Student: The target is a VRR-NUC domain-containing protein from Pseudomonadota: MLEKEIEKYLCDQIKKVGGTCEKFTSPNRRSVPDRLITLPFQPIFFVECKAPKKKPTEAQERDHQRRREMGVHVYVIDSKESVDTLLLYRLPVEGDYAH
The starting antibody Fv, numbered sequentially along each chain, is: VH: QVQLVQSGAEVKKPGASVKVSCKASGYTYTDDAISWVRQAPGQGLEWMGVIDYDGNTDYAQKLQGRVTMTTDTSTSTAYMELRSLRSDDTAVYYCARYLLSTFDVWGQGTTVTVSS VL: DIQMTQSPSSLSASVGDRVTITCRASEDIGEILSWYQQKPGKAPKLLIYAADERFTGVPSRFSGSGSGTDFTLTISSLQPEDFATYYCQQGKDGFTFGQGTKLEIK

Backbone model:
């Protein structure tokens, strides 16, 4: 599965539930997260999309960690399952997803 | 496991107010919106309003001016207060977690009876 | 307000039957439509969100379809535990519910 296919799945699912999934770029920084997500009545968050089992580059990880230290939500996804977990549970590192 | 636990049943007289609590457990509550839905005896579900993580509210037009929703993030608790009670406010009041434009977790319900 | 109209208001069916319940929105809501099951004395339970996405743990006999204004919930083979009241709910603007469909055992 290609990174672009996972990114498309993310954005399709966001749109189905009334959100927006915008490509994020910064004129001053190259290693920024791929997508800025809005959902009704929820805080905005960023998503970095990767091909299966791929990890953010070292530069990306520094950028994402800097944002997290300031209270900004940045998530990494690499599968349709991780997209579903992120959207339904908002805590993909927490374990159980349904109850 | 995510759960919403509500305060107990209330009996009130017309003109009084009621405040129902909804305590979240099993996760960090700081990012969720909570909606309130009521159901009169033998009737369907009626949405009352929503309060988001930031304390912003959106109330059903029918209830504007009589309802106040608040949260206390230190206790992971949402509150719904309904003022100037009438007999037709007799209902079961539910809190529900708003997620992805739907209500995925519901409290057990709080029966509020308004009678003279 | 977006009005949600369910049909039928009630129906009787037997175990094993295929059941279809419809929901119509007064204006285009895209796919932002949920279905709930409620048994007497209990809180509603989410079955379907985003018109056709089955919530976690919901049996595969439940399915949803539609977009825009017309939506359906289908139970492909009715089980004894499926006798309940079903509600649709739009999540586009406000969160109005349909009036409910009571499914009774024949």
């Amino acid at each position: 599965m290609l990174e672009k296919e996972i990114e498309k799945y993310l954005c399709d699912q966001i749109k189905k539930v009334g959100g927006t999934c915008e490509k994020f770029t910064s004129p001053n920084r190259r290693s920024v997260p791929d997508r800025l997500i809005t959902l009704p009545f929820q805080p905005i968050f960023f998503v970095e999309c990767k091909a299966p089992k791929k990890k953010p580059t070292e530069a990306q990880e520094r950028d994402h960690q800097r944002r997290r230290e300031m209270g900004v939500h940045v998530y990494v996804i690499d599968s349709k399952e991780s997209v579903d977990t992120l959207l339904l549970y908002r805590l993909p590192v927490e374990g159980d997803y349904a109850h | 496991q995510v759960q919403l636990v509500q305060s107990g049943a209330e009996v009130k007289k017309p003109g009084a107010s009621v405040k129902v609590s909804c305590k979240a457990s099993g996760y960090t509550y700081t990012d969720d919106a909570i909606s309130w839905v009521r159901q009169a005896p033998g009737q369907g579900l009626e949405w009352m309003g929503v309060i988001d993580y930031d304390g912003n509210t959106d109330y059903a037009q029918k209830l504007q001016g009589r309802v106040t929703m608040t949260t206390d993030t230190s206790t992971s608790t949402a509150y719904m207060e309904l003022r100037s009670l009438r007999s037709d406010d007799t209902a079961v009041y539910y809190c529900a977690r708003y997620l992805l434009s739907t209500f995925d977790v519901w409290g057990q319900g709080t029966t509020v009876t308004v009678s003279s | 307000d977006i009005q949600m109209t369910q049909s039928p208001s009630s129906l009787s069916a037997s175990v094993g039957d295929r059941v279809t319940i419809t929901c119509r929105a007064s204006e285009d809501i895209g796919e932002i439509l949920s279905w709930y099951q409620q048994k007497p004395g209990k809180a509603p339970k989410l079955l379907i969100y985003a018109a056709d996405e089955r919530f976690t743990g919901v049996p595969s006999r439940f399915s949803g379809s539609g977009s825009g204004t017309d939506f359906t919930l289908t139970i492909s083979s009715l089980q004894p535990e499926d006798f309940a009241t079903y509600y649709c709910q739009q999540g586009k603007d406000g969160f109005t519910f349909g009036q409910g469909t009571k499914l009774e055992i024949k």
How does it sit?

Tutor: Every structure and outcome here is a computed prediction, not a laboratory measurement. Heavy-chain V50, D52, Y53 and Y98 and light-chain F95 gather around target F41. Heavy-chain L100 and light-chain Y49 cover a hydrophobic patch at target V17 and L88. Light-chain D52 and E53 form salt bridges with target K16, as heavy-chain D32 does with target R90.

Student: Is heavy-chain Y53->S/L99->N predicted to bind less well than the start, our incumbent?

Tutor: No, comparable binding is predicted. Serine gives up the ring's contacts with target F41, Q42 and P43. Asparagine trades packing against target L88 for hydrogen bonds to Q42 and the L87 and L88 backbone, which may compensate.

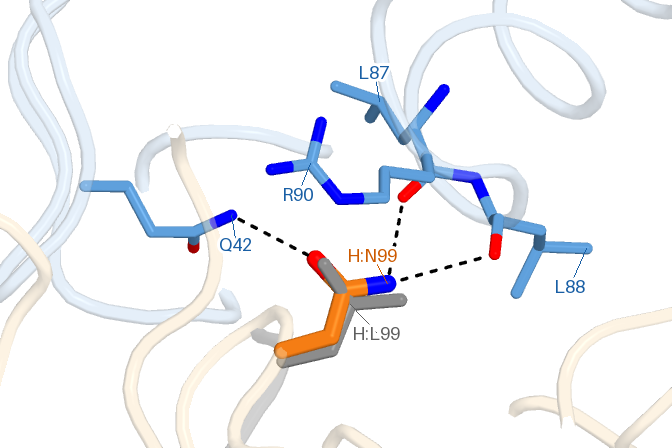
Heavy-chain L99->N, with the old side chain gray, the new one orange, and target Q42, L87, L88 and R90 blue. Here and below, any dashes link polar atoms that lie close in one sampled model; the description keeps to bonds found in a majority of the models.

Student: Is heavy-chain L99->V with light-chain T56->I modelled as a poorer binder?

Tutor: No, it is predicted to be equivalent. Valine rests against target R90 instead of L88, and isoleucine cannot keep threonine's hydrogen bond to target Y89, suggesting that bond is dispensable.

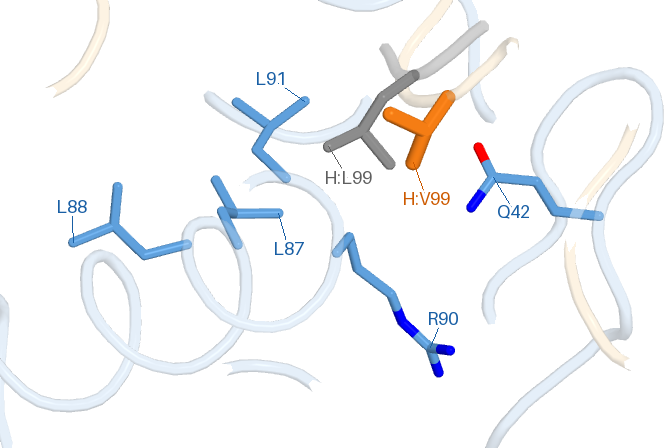
Heavy-chain L99->V beside target Q42, L87, L88, R90 and L91.

Student: Suppose someone swaps in heavy-chain D58->G/L99->G and light-chain Y49->M. Is that an upgrade?

Tutor: No, a predicted downgrade. Heavy-chain L99 and light-chain Y49 take their contacts with target L88 with them, and heavy-chain L100 lets go of it too. Methionine only grazes target V17, while heavy-chain position 58 stays marginal. Thinner hydrophobic coverage may be the cost.

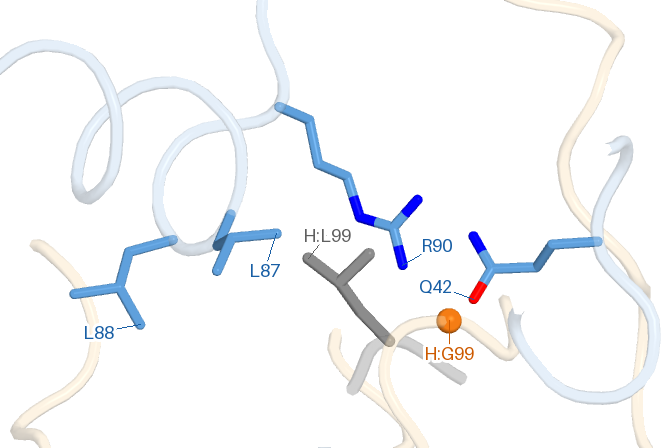
Heavy-chain L99->G beside target Q42, L87, L88 and R90.

Student: What happens with heavy-chain D32->N/A33->E and light-chain D52->S?

Tutor: Predicted binding deteriorates sharply, and no reliable placement emerges. The acids that paired with target R90 and K16 become neutral, while a charge replaces the alanine beside target F41. Any of these could contribute.

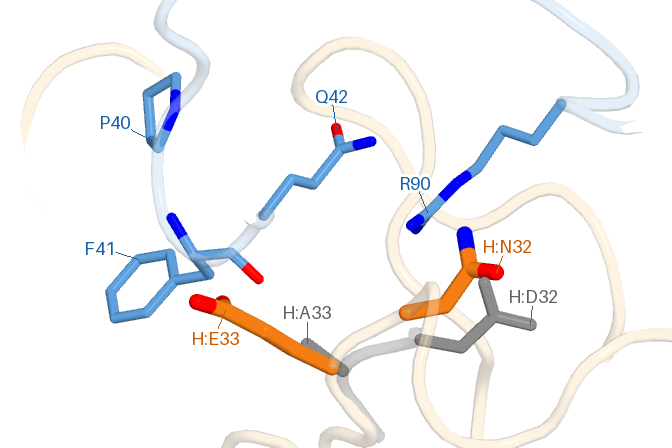
Heavy-chain D32->N/A33->E laid onto the incumbent's pose, with target P40, F41, Q42 and R90.

Student: Is weaker binding expected from heavy-chain Y98->R/S101->A?

Tutor: Yes, much weaker binding is predicted, with the pose uncertain. Arginine puts a charge where a ring lay against target P40 and F41, and alanine lacks the hydroxyl that bonded to target V17's backbone. Their effects cannot be separated.

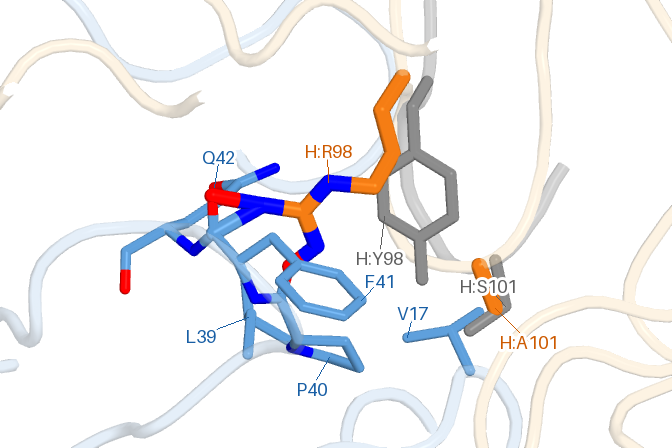
Heavy-chain Y98->R/S101->A with target V17, L39, P40, F41 and Q42.

Student: Is the heavy-chain V50->Y/D52->L/Y53->W variant modelled as a poorer binder?

Tutor: Yes, far poorer in the prediction, which finds no trustworthy arrangement. All three original residues touch target F41, so enlarging them together may overcrowd its pocket.

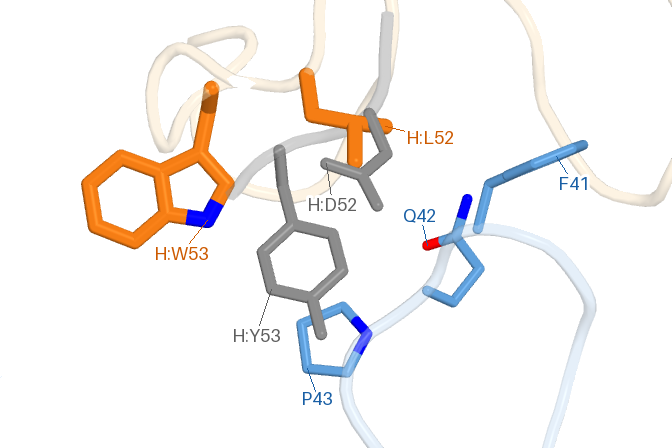
Heavy-chain D52->L/Y53->W with target F41, Q42 and P43.

Student: Would heavy-chain S101->G with light-chain D52->Y be an upgrade?

Tutor: No, a large predicted downgrade, with no dependable pose. The changes remove the hydroxyl that reached target V17's backbone and an acid that paired with K16. Those neighboring polar links may help position the antibody.

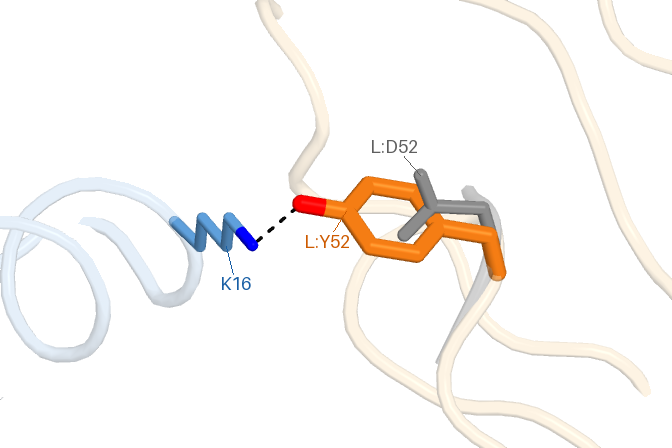
Light-chain D52->Y with target K16.

Student: What happens when the binder carries heavy-chain A33->L/Y98->N?

Tutor: Binding is expected to deteriorate, and the antibody sits differently. Leucine meets target K4, E5 and K8, and asparagine makes a backbone hydrogen bond with K8. Losing the ring against target P40 and F41, or adding bulk nearby, may disfavor the original placement.

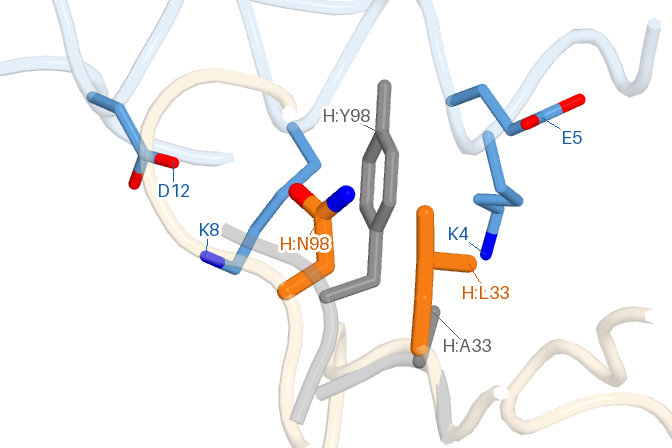
Heavy-chain A33->L/Y98->N, with the old binder laid onto the new pose, near target K4, E5, K8 and D12.

Student: Is heavy-chain Y53->I/Y98->G with light-chain D52->E expected to bind less well?

Tutor: Yes, far weaker binding is predicted. Glutamate keeps the salt bridge to target K16, though light-chain E53 loses its hydrogen bond to target Q13. Neither heavy-chain replacement holds a lasting contact, so removing both rings that lay against target F41 seems the likelier cause.

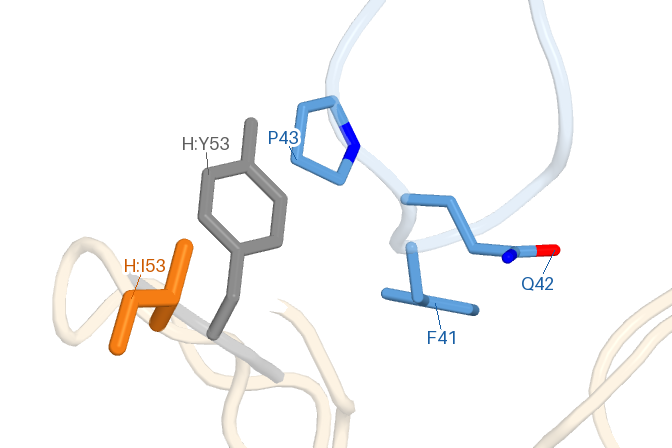
Heavy-chain Y53->I with target F41, Q42 and P43.

Student: Is heavy-chain D31->S/Y53->S/Y98->W predicted to be a poorer binder?

Tutor: No, it is modelled as equivalent. The serines surrender most packing around target P43 and a hydrogen bond to H73. Tryptophan, however, still lies against target F41 and hydrogen-bonds to P40's backbone, suggesting that another aromatic can serve here.

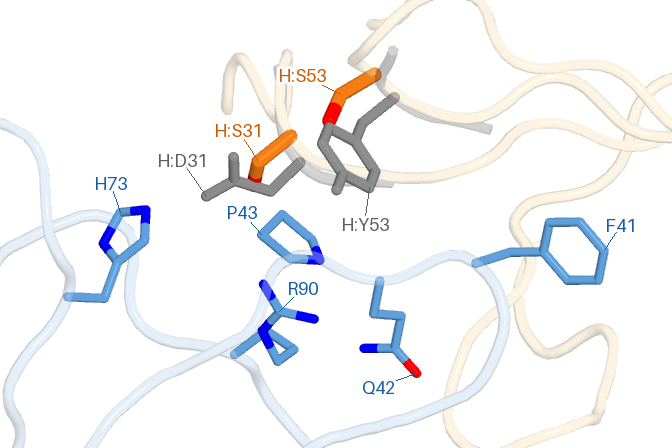
Heavy-chain D31->S/Y53->S with target F41, Q42, P43, H73 and R90.

Student: Suppose someone swaps in heavy-chain D31->L and light-chain E31->N. An upgrade?

Tutor: No, a predicted downgrade. Leucine loses the hydrogen bond to target H73 and only brushes P43, while asparagine retreats from target K16. Since the preceding variant tolerates losing heavy-chain D31, reduced negative charge near target K16 may matter, though leucine could also fit poorly.

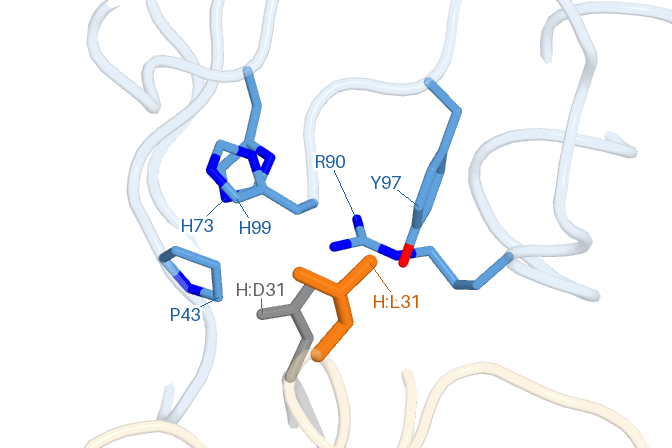
Heavy-chain D31->L with target P43, H73, R90, Y97 and H99.

Student: What happens with heavy-chain D58->P and light-chain Y49->K/F95->L?

Tutor: Predicted binding deteriorates, and the pose shifts. Proline reaches target F41, but leucine scarcely does, and lysine abandons the tyrosine's contacts with target V17 and L88. The bridge from light-chain D52 to target K16 also goes. A charge plausibly suits that hydrophobic patch poorly.

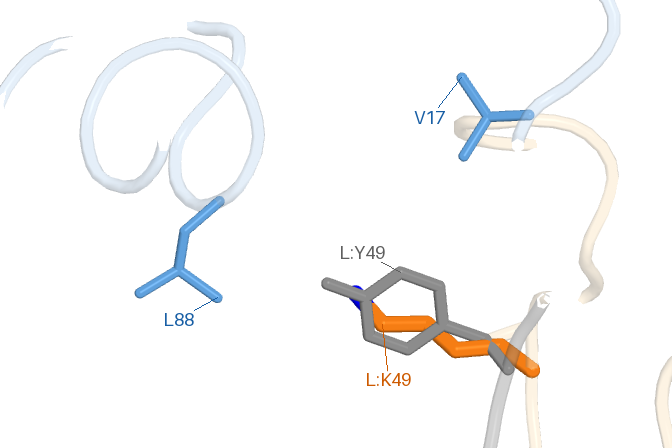
Light-chain Y49->K with target V17 and L88.

Student: Is weaker binding predicted for heavy-chain Y27->W/D32->E with light-chain Y49->V?

Tutor: Yes, weaker binding is expected, again with a shifted pose. Tryptophan finds no stable partner, glutamate drops the bridge to target R90, and valine leaves target L88 and merely skims V17. Each variant replacing light-chain Y49 has fared worse, hinting that its broad ring matters, although none changes it alone.

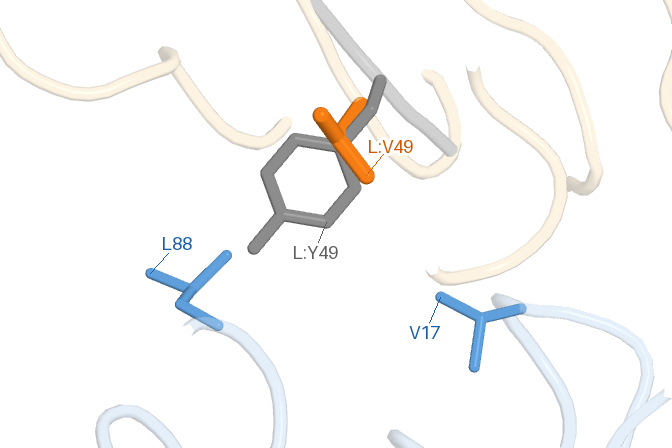
Light-chain Y49->V with target V17 and L88.

Student: Is heavy-chain D54->R/D58->E with light-chain F95->Y modelled as a poorer binder?

Tutor: No, it is predicted to be better, and becomes the incumbent. The longer glutamate rests against target F41, which aspartate hardly reached, and tyrosine preserves the aromatic contact there. Arginine has no consistent partner, and heavy-chain L100 loses target L88. Fuller enclosure of target F41 may help, but no single change can take the credit.

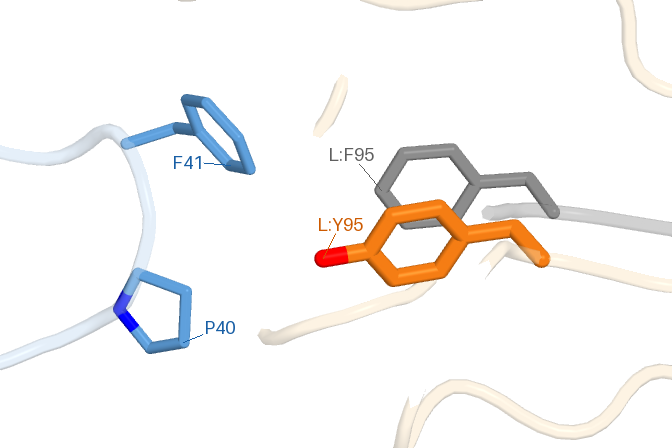
Light-chain F95->Y with target P40 and F41.

Student: Suppose someone adds heavy-chain D31->Y/Y98->F to this incumbent. Would that be an upgrade?

Tutor: Yes, a predicted upgrade, and both changes are kept. Aspartate was touching only target P43, whereas tyrosine spans P43 and H73, perhaps because a flat ring suits those cyclic side chains. Phenylalanine retains the packing against target P40 and F41 without a hydroxyl.

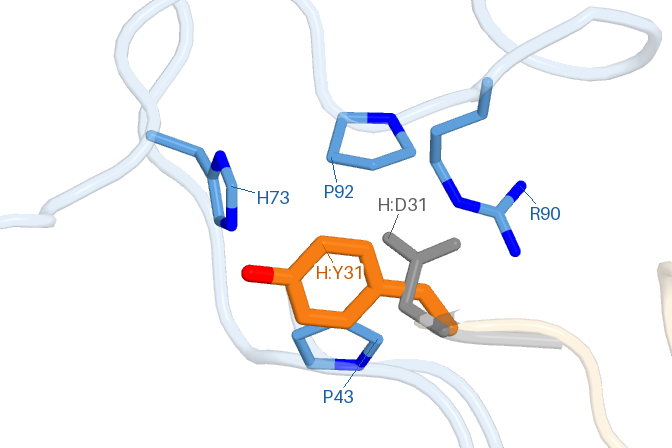
Heavy-chain D31->Y with target P43, H73, R90 and P92.

Student: What happens with heavy-chain Y29->N/G55->D and light-chain R54->L?

Tutor: Binding is expected to stay level, so the incumbent stands. Asparagine gains a contact with target L91 to no evident benefit, and the other positions lack persistent contacts before and after.

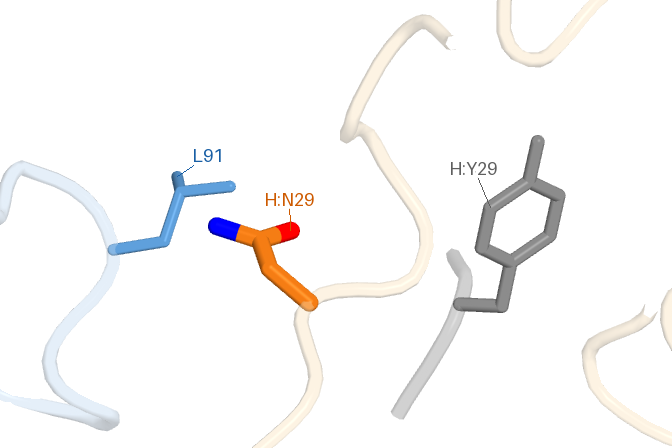
Heavy-chain Y29->N, with the old binder laid onto the new pose, beside target L91.

Student: Which design is best overall?

Tutor: The one carrying heavy-chain D31->Y/D54->R/D58->E/Y98->F and light-chain F95->Y, whose interface is confidently modelled and predicted to be far better than the start's: VH: QVQLVQSGAEVKKPGASVKVSCKASGYTYTYDAISWVRQAPGQGLEWMGVIDYRGNTEYAQKLQGRVTMTTDTSTSTAYMELRSLRSDDTAVYYCARFLLSTFDVWGQGTTVTVSS VL: DIQMTQSPSSLSASVGDRVTITCRASEDIGEILSWYQQKPGKAPKLLIYAADERFTGVPSRFSGSGSGTDFTLTISSLQPEDFATYYCQQGKDGYTFGQGTKLEIK

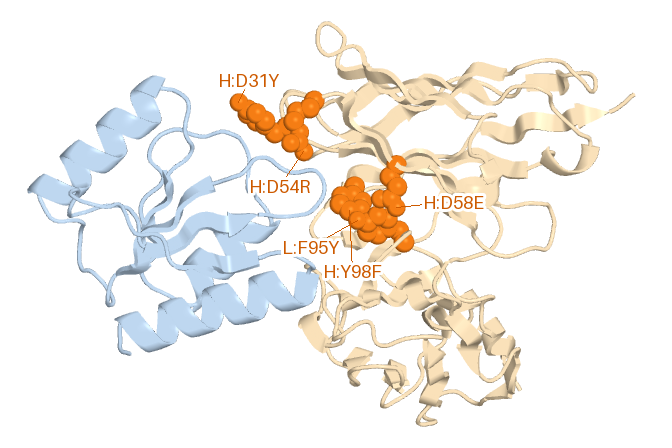
The whole final complex, with the target pale blue, the binder pale orange and side chains differing from the start as orange spheres.

Student: So what does this target want from a binder?

Tutor: The predictions favor enclosing target F41 with aromatics at heavy-chain 98 and light-chain 95, supported by heavy-chain V50, D52 and E58, with heavy-chain Y31 across target P43 and H73. They favor hydrophobic cover for target V17, L87 and L88 from heavy-chain L100 and light-chain Y49, a hydroxyl at heavy-chain 101 for target V17's backbone, and acids at light-chain 31, 52 and 53 around target K16. Heavy-chain 53 and 99 tolerate some variation.

They disfavor crowding the pocket for target F41, losing the ring at heavy-chain 98 or light-chain 49, and removing the polar partners of target K16 and V17. Because every variant combines changes, each of these preferences remains an inference.